# A minibinder and its interface with an archaeal PPC domain-containing protein

The target is a PPC domain-containing protein from Archaea.

Target sequence: MISDIEKNYIVVKLEKGDDVGESISQVLDDYGIFSGLIEYGIGMIRDLEVGYWNGKEYEKAKLQMPGEVVSFHGTISSNEPRLHIHTSVAISDHSVKGGHFFSGTADPLMEIHILRLEEVVLKRELNPNSGLKELTFD

Starting binder sequence: RNREMYDFLLDTLNRYYASKDDPNASPLDRAIRERMYAGGGAPDSYLGRVERRVAELQQQMQQQQ

Computed backbone of the complex, before any changes:
Amino acid sequence: MISDIEKNYIVVKLEKGDDVGESISQVLDDYGIFSGLIEYGIGMIRDLEVGYWNGKEYEKAKLQMPGEVVSFHGTISSNEPRLHIHTSVAISDHSVKGGHFFSGTADPLMEIHILRLEEVVLKRELNPNSGLKELTFD
Amino acid sequence: RNREMYDFLLDTLNRYYASKDDPNASPLDRAIRERMYAGGGAPDSYLGRVERRVAELQQQMQQQQ
Repeated sequence: MISDIEKNYIVVKLEKGDDVGESISQVLDDYGIFSGLIEYGIGMIRDLEVGYWNGKEYEKAKLQMPGEVVSFHGTISSNEPRLHIHTSVAISDHSVKGGHFFSGTADPLMEIHILRLEEVVLKRELNPNSGLKELTFD
Repeated sequence: RNREMYDFLLDTLNRYYASKDDPNASPLDRAIRERMYAGGGAPDSYLGRVERRVAELQQQMQQQQ
């Protein structure tokens, strides 16, 4: 994994075999990022695990074969869960599958753009009405 | 090489020590405090990692000059 920064814009290249979630978390720690946006990701992900919220729980699916990333974006909060990311991937027949991102591995690579928020603090708090950890501001 | 990484981590560390006992800390300084405390001060805590990483980056930049 390699990265560089211009002002508050971080560009990250994940290499083959880099865990996507862990690599993003390492970048957050390396640059002292407490709140931010995943503006986009492109490249390919294998062993993608996504979820669908059915009102009670996440219904998970796993895509073992590498998929072409069509969308990859979300928020970075200061508390757990730090990452809230939705993704979609195209498979070999060009059909698209996606959902709430849980895990995946870059193969052969991913390119991710992160925007660091300087003063706004994003947090996640359980809303018992939805059962979800919802975005709030500190 | 990552002068910006050093600058951000050093600022984070300085803000932590300046505000860690301040009951009127800003939202950002509270978020820093919470992240730094998540490991109870262990060597592998975020605080411990930031202190080591700042020292490493400082040494690397001095060797490249």

All structures and binding outcomes here are computational predictions, and none has been measured.

## Helix 1 and the target's N-terminal strand

The first mutant changes binder phenylalanine 8 to tyrosine and leucine 28 to valine, and predicted affinity falls. Tyr8 keeps the packing against target Ile5 and Arg116, adding contact with Tyr31 and a hydrogen bond to the Lys7 backbone. Val28 leaves target Phe34 for Glu119 and Val121. Lost hydrophobic packing on Phe34 may be the cost, but either substitution could be responsible.

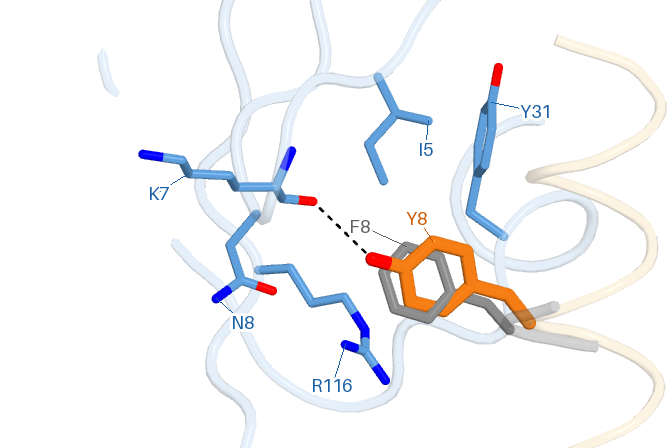
Phenylalanine 8 (gray, old) to tyrosine (orange, new), with target Ile5, Lys7, Tyr31 and Arg116 in blue. These views use one predicted model apiece and draw its polar contacts as dashes; a bond that most other predictions lack is treated as absent in the text.

Changing arginine 1 to serine and phenylalanine 8 to leucine benefits the modelled interaction. Arg1 has no stable partner, whereas the Ser1 backbone hydrogen-bonds to target Asp4. Leu8 rests against target Tyr31 instead of Ile5 and Arg116. Either change could supply the gain, and both carry forward in the best design so far.

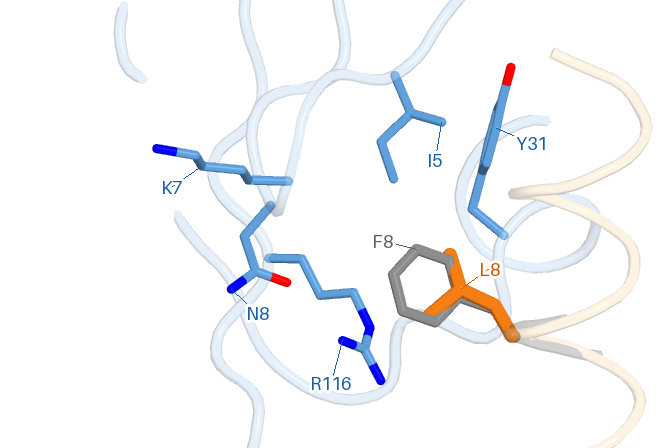
Phenylalanine 8 to leucine, with target Ile5, Tyr31 and Arg116.

Glutamate 4 to leucine is predicted to preserve affinity. Leu4 removes a negative charge near target Asp4 and touches Lys7 as well as Ile5, while binder Leu8 shifts from target Tyr31 to Arg116. With no net gain, the binder keeps Glu4.

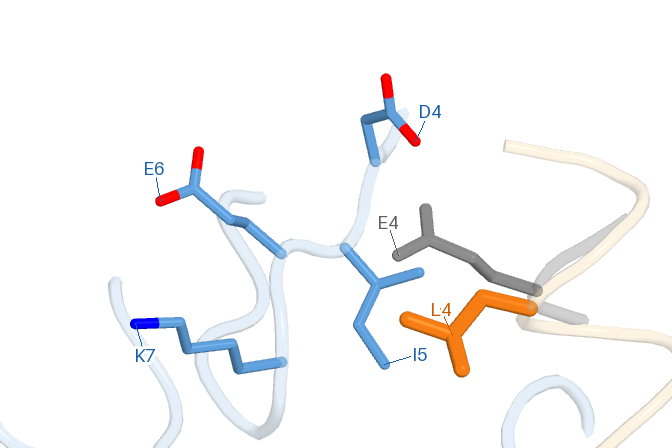
Glutamate 4 to leucine, with target Asp4, Ile5 and Lys7.

## Around target Glu119 and Val121

With arginine 15 changed to asparagine, the binder likely ranks below the best design so far. Arg15 only grazes target Glu119, and Asn15 has no lasting contact, so the contacts do little to explain the decline.

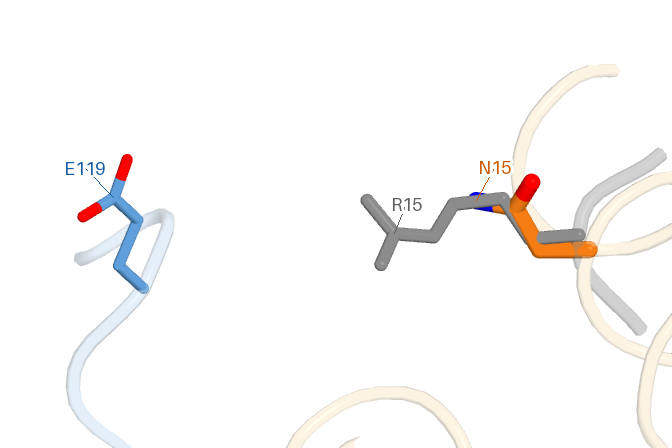
Arginine 15 to asparagine, with target Glu119.

Changing alanine 31 to glutamate lowers computed affinity. Ala31 just brushes target Phe34, Ser78 and Val121. Glu31 gains a hydrogen bond to target Ser78 and a salt bridge to Lys123, but sits near the negative Asp138. Meanwhile, binder Glu34 loses its own bridge to Lys123, and binder Pro27 and Tyr46 each lose some packing. The new contacts seem to come at the expense of existing ones.

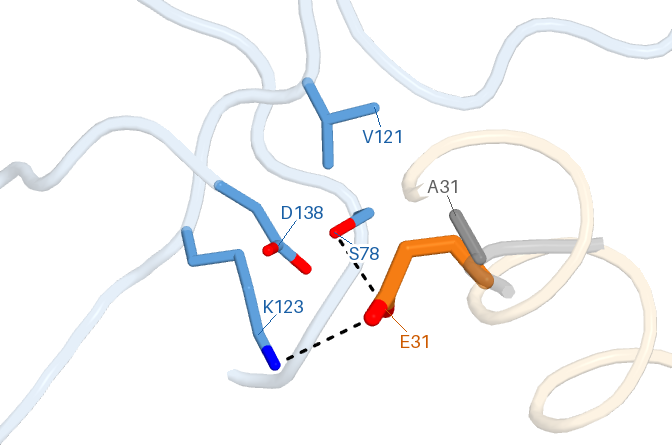
Alanine 31 to glutamate, with target Ser78, Val121, Lys123 and Asp138.

When leucine 8 to alanine is paired with proline 27 to tyrosine, the predicted interaction suffers greatly. The mutant cannot be placed reliably on the target. Alanine may be too short to replace leucine against target Tyr31, and tyrosine may fit poorly where proline meets target Val121 and Asp138.

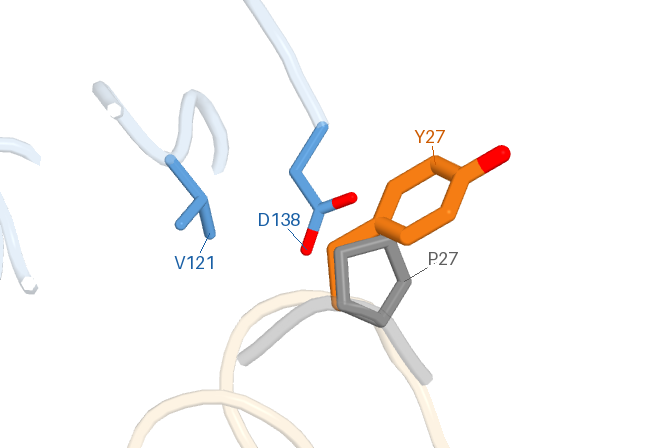
Proline 27 to tyrosine, with target Val121 and Asp138.

## The target's acidic patch and nearby strand

Tyrosine 46 to glutamate, in helix 3, is predicted to lower affinity. Tyr46 lies against target Asp29 and Phe34 and hydrogen-bonds to the Asp29 backbone. Glu46 instead puts a like charge beside Asp29, and binder Arg35 and Arg49 lose their salt bridges to it. New contacts from binder Arg35 and Arg53 apparently cannot compensate.

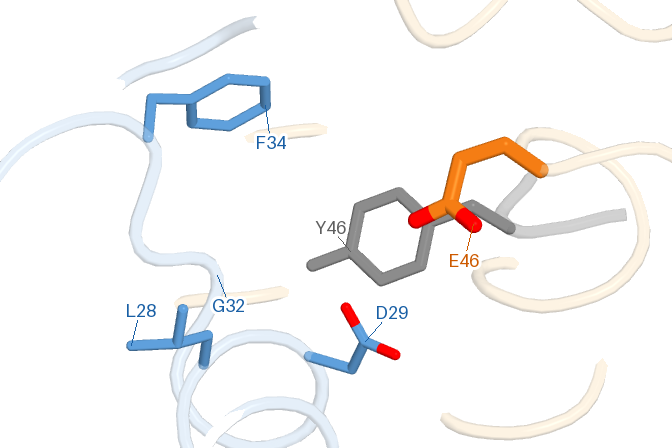
Tyrosine 46 to glutamate, with target Asp29 and Phe34.

With leucine 9 changed to tyrosine in helix 1, the binder is expected to rank far below the best design so far. Tyr9 retains leucine's contact with target Asp30 and adds a hydrogen bond to its backbone. However, binder Glu4 loses target Ile5 and binder Met5 loses Asp30, suggesting that the larger ring displaces the helix.

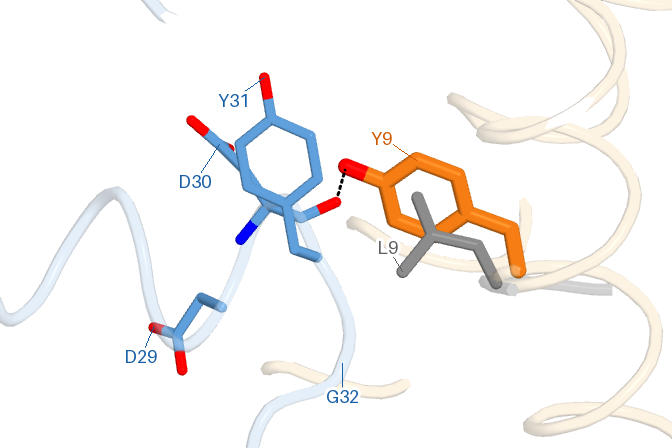
Leucine 9 to tyrosine, with target Asp30 and Tyr31.

On changing glutamate 4 to valine, predicted affinity holds steady, and the substitution is not kept. Val4 still touches target Ile5 and, like leucine, removes the charge near target Asp4. That repulsion therefore seems to cost little.

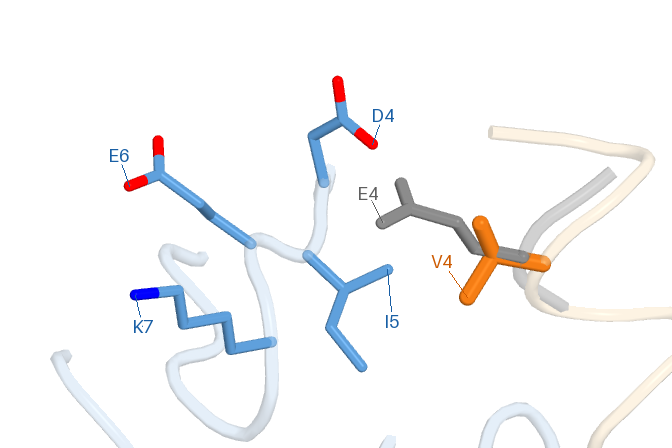
Glutamate 4 to valine, with target Asp4 and Ile5.

Leucine 9 to proline badly weakens the modelled interaction. Pro9 scarcely reaches target Asp30, binder Met5 loses that residue, and binder Tyr46 loses its hydrogen bond to target Asp29. Proline lacks the backbone NH that a helix needs and may distort helix 1.

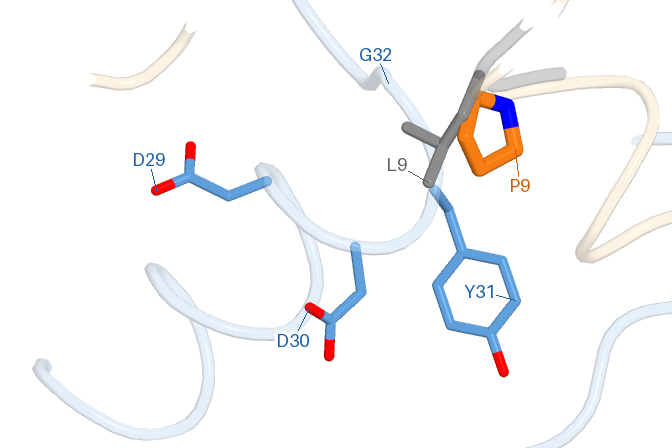
Leucine 9 to proline, with target Asp29 and Asp30.

The mutant combining arginine 15 to aspartate with arginine 49 to aspartate is predicted to lower affinity sharply. No dependable binding arrangement emerges. Arg49 ordinarily forms a salt bridge with target Asp29 and Arg15 lies near target Glu119, so both reversals plausibly set acid against acid.

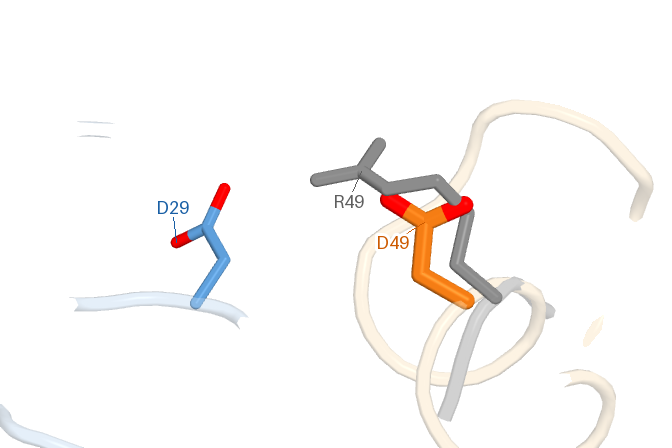
Arginine 49 to aspartate, overlaid on the earlier design's pose, with target Asp29.

With glutamate 34 and arginine 35 both changed to glutamine in helix 2, the binder likely ranks far below the best design so far. Gln34 trades a salt bridge with target Lys123 for a hydrogen bond. Gln35 stays against target Phe34 but loses the bridge to Asp29, and binder Tyr46 loses its hydrogen bond too. Charge appears to matter at one or both positions.

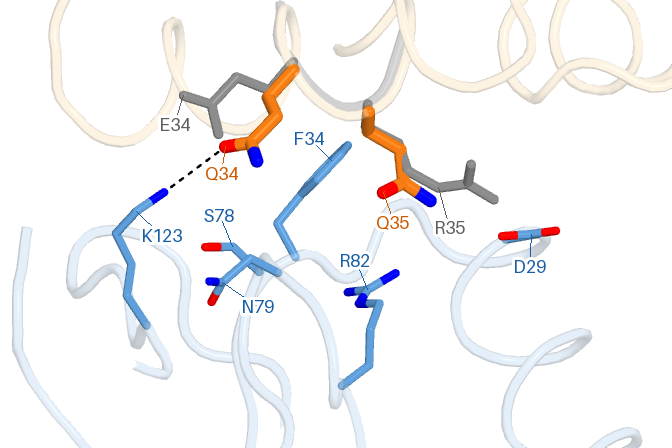
Glutamate 34 and arginine 35 to glutamine, with target Asp29, Phe34 and Lys123.

Arginine 49 to histidine leaves computed affinity about level. A hydrogen bond to target Asp30 replaces the salt bridge to Asp29, so this particular bridge seems replaceable. The binder keeps Arg49.

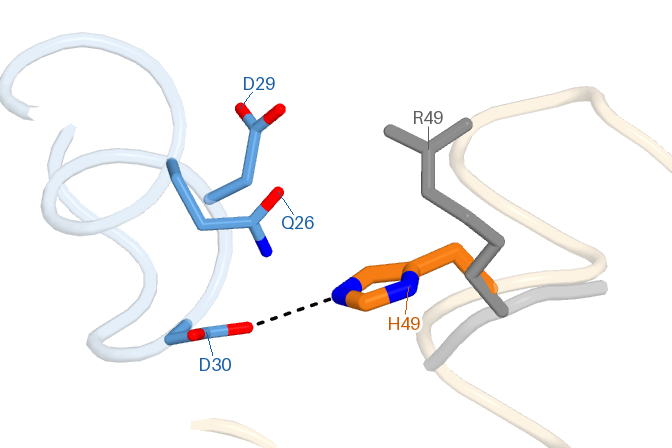
Arginine 49 to histidine, with target Gln26, Asp29 and Asp30.

With leucine 9 changed to glutamate, the predicted interaction suffers severely. Glu9 still presses against target Asp30 but now brings a like charge, which probably repels it. Binder Arg53 gains a salt bridge to Asp30, while binder Tyr46 loses its hydrogen bond to target Asp29.

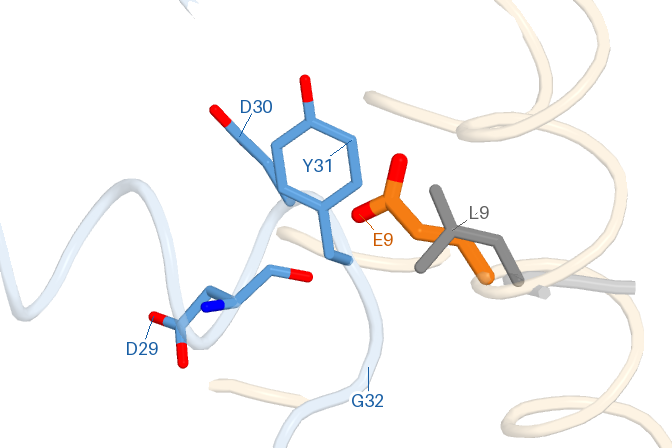
Leucine 9 to glutamate, with target Asp29 and Asp30.

## Helix 2 and target Phe34

Arginine 35 to threonine is predicted to reduce affinity greatly, and the binder's placement becomes uncertain. Although it lies near the positive target Arg82, Arg35 both pairs with target Asp29 and covers Phe34. A short, neutral threonine probably cannot do both jobs.

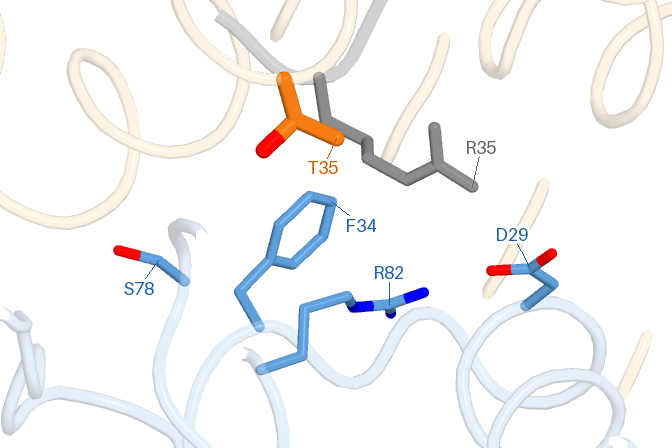
Arginine 35 to threonine, with target Asp29, Phe34 and Arg82.

Combining leucine 28 to asparagine with arginine 30 to lysine likely puts the binder far below the best design so far. Asn28 gives up target Phe34 for a hydrogen bond to the Glu118 backbone. Lys30, though still positive, does not maintain arginine's salt bridge to target Asp138. The two losses cannot be weighed separately.

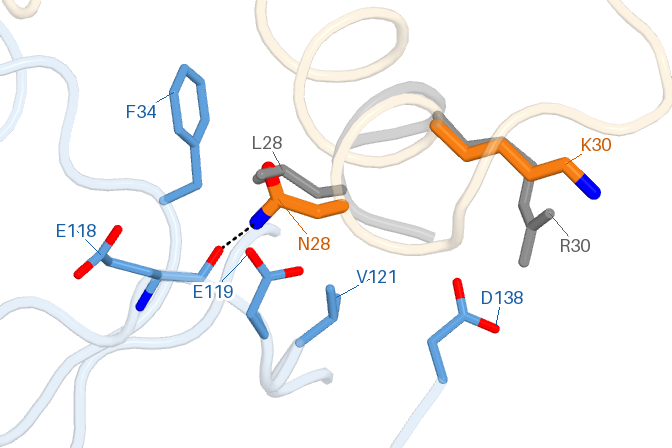
Leucine 28 to asparagine and arginine 30 to lysine, with target Phe34, Glu118 and Asp138.

With tyrosine 37 changed to glutamine, predicted affinity rises. Neither side chain makes a persistent contact with the target, so the interface offers no direct explanation. Gln37 joins Ser1 and Leu8 in the best design so far.

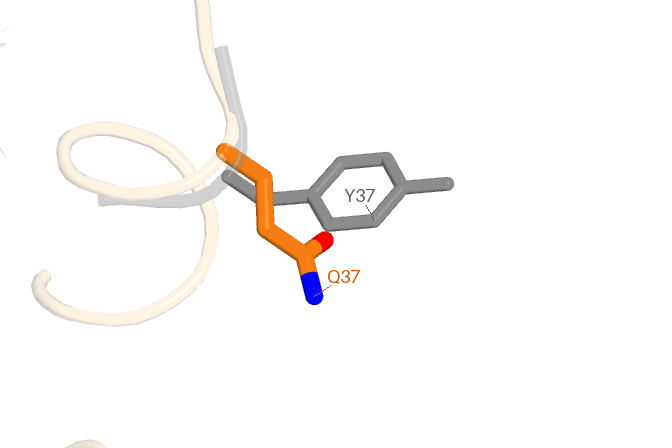
Tyrosine 37 to glutamine, with no target residue near enough to draw.

## Helix 1 against target Asp30 and Tyr31

Pairing leucine 9 to phenylalanine with arginine 30 to glutamate greatly harms the modelled interaction. Phe9 touches target Tyr31 as well as Asp30, but binder Ser1 and Glu4 lose their contacts with target Asp4 and Ile5. Glu30 turns the salt bridge with target Asp138 into a meeting of like charges. Both changes may contribute.

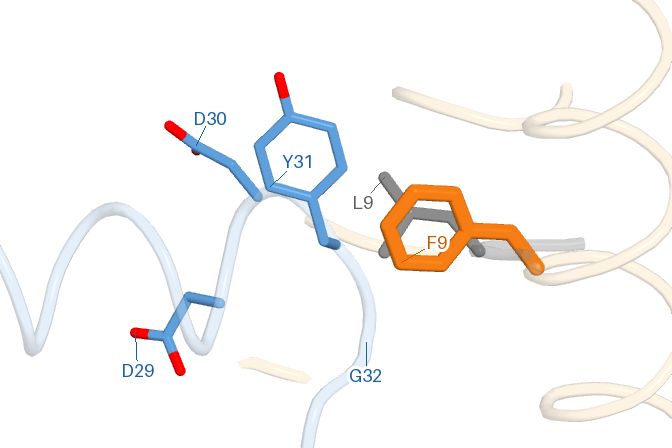
Leucine 9 to phenylalanine, with target Asp30 and Tyr31.

Glutamate 4 to aspartate with leucine 9 to phenylalanine is predicted to lower affinity steeply. The binder's shorter Asp4 no longer holds target Ile5. Phe9 again reaches target Tyr31, while binder Ser1, Met5 and Leu28 lose target Asp4, Asp30 and Phe34, respectively. Phenylalanine is not tested alone, but the Tyr9 mutant suggests that a ring is too bulky here.

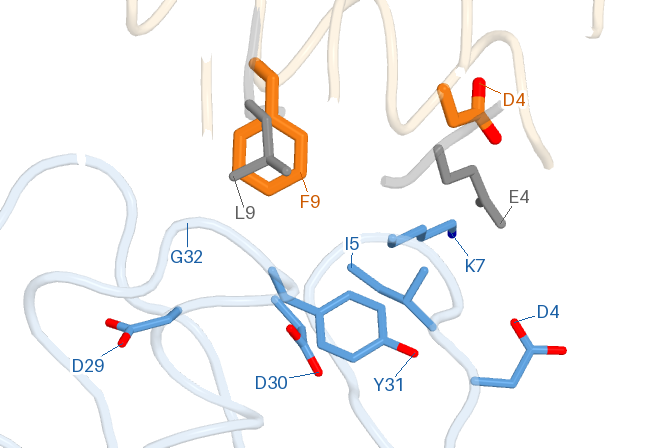
Glutamate 4 to aspartate and leucine 9 to phenylalanine, with target Asp4, Ile5, Asp30 and Tyr31.

## The whole interface

The best design overall carries arginine 1 to serine, phenylalanine 8 to leucine and tyrosine 37 to glutamine. It is predicted to bind far better than the starting design, with a confidently modelled interface.

Final binder sequence: SNREMYDLLLDTLNRYYASKDDPNASPLDRAIRERMQAGGGAPDSYLGRVERRVAELQQQMQQQQ

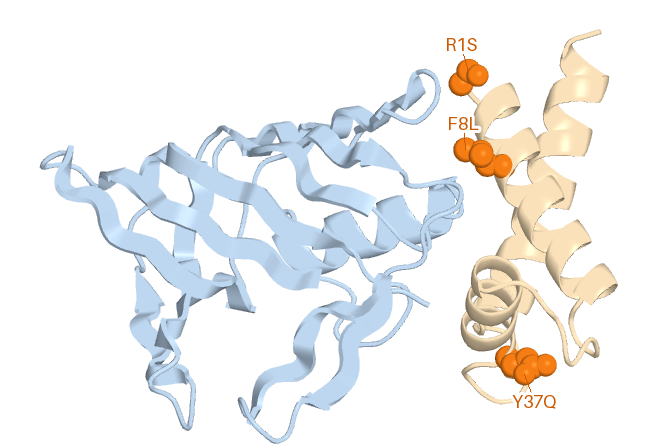
The final complex, with the target pale blue, the binder pale orange and the substituted side chains as orange spheres.

The predictions favor a binder built around target Asp29, Asp30 and Phe34. Single substitutions give the clearest support to three binder residues: an aliphatic Leu9 against Asp30, a long, positive Arg35 spanning Asp29 and Phe34, and an aromatic Tyr46 that packs there and hydrogen-bonds to the target backbone. They also favor a small Ala31 and, for less clear reasons, Arg15 and Gln37.

Paired substitutions give less direct support to binder Ser1 and Leu8, to nonpolar Pro27 and Leu28, and to Arg30 and Glu34 as charge partners for target Asp138 and Lys123. Binder position 4 tolerates leucine or valine, and position 49 tolerates histidine. The predictions argue against acidic side chains facing target Asp29, Asp30 or Asp138, against an aromatic ring or proline at position 9, and against adding a hydrogen bond at the cost of established packing.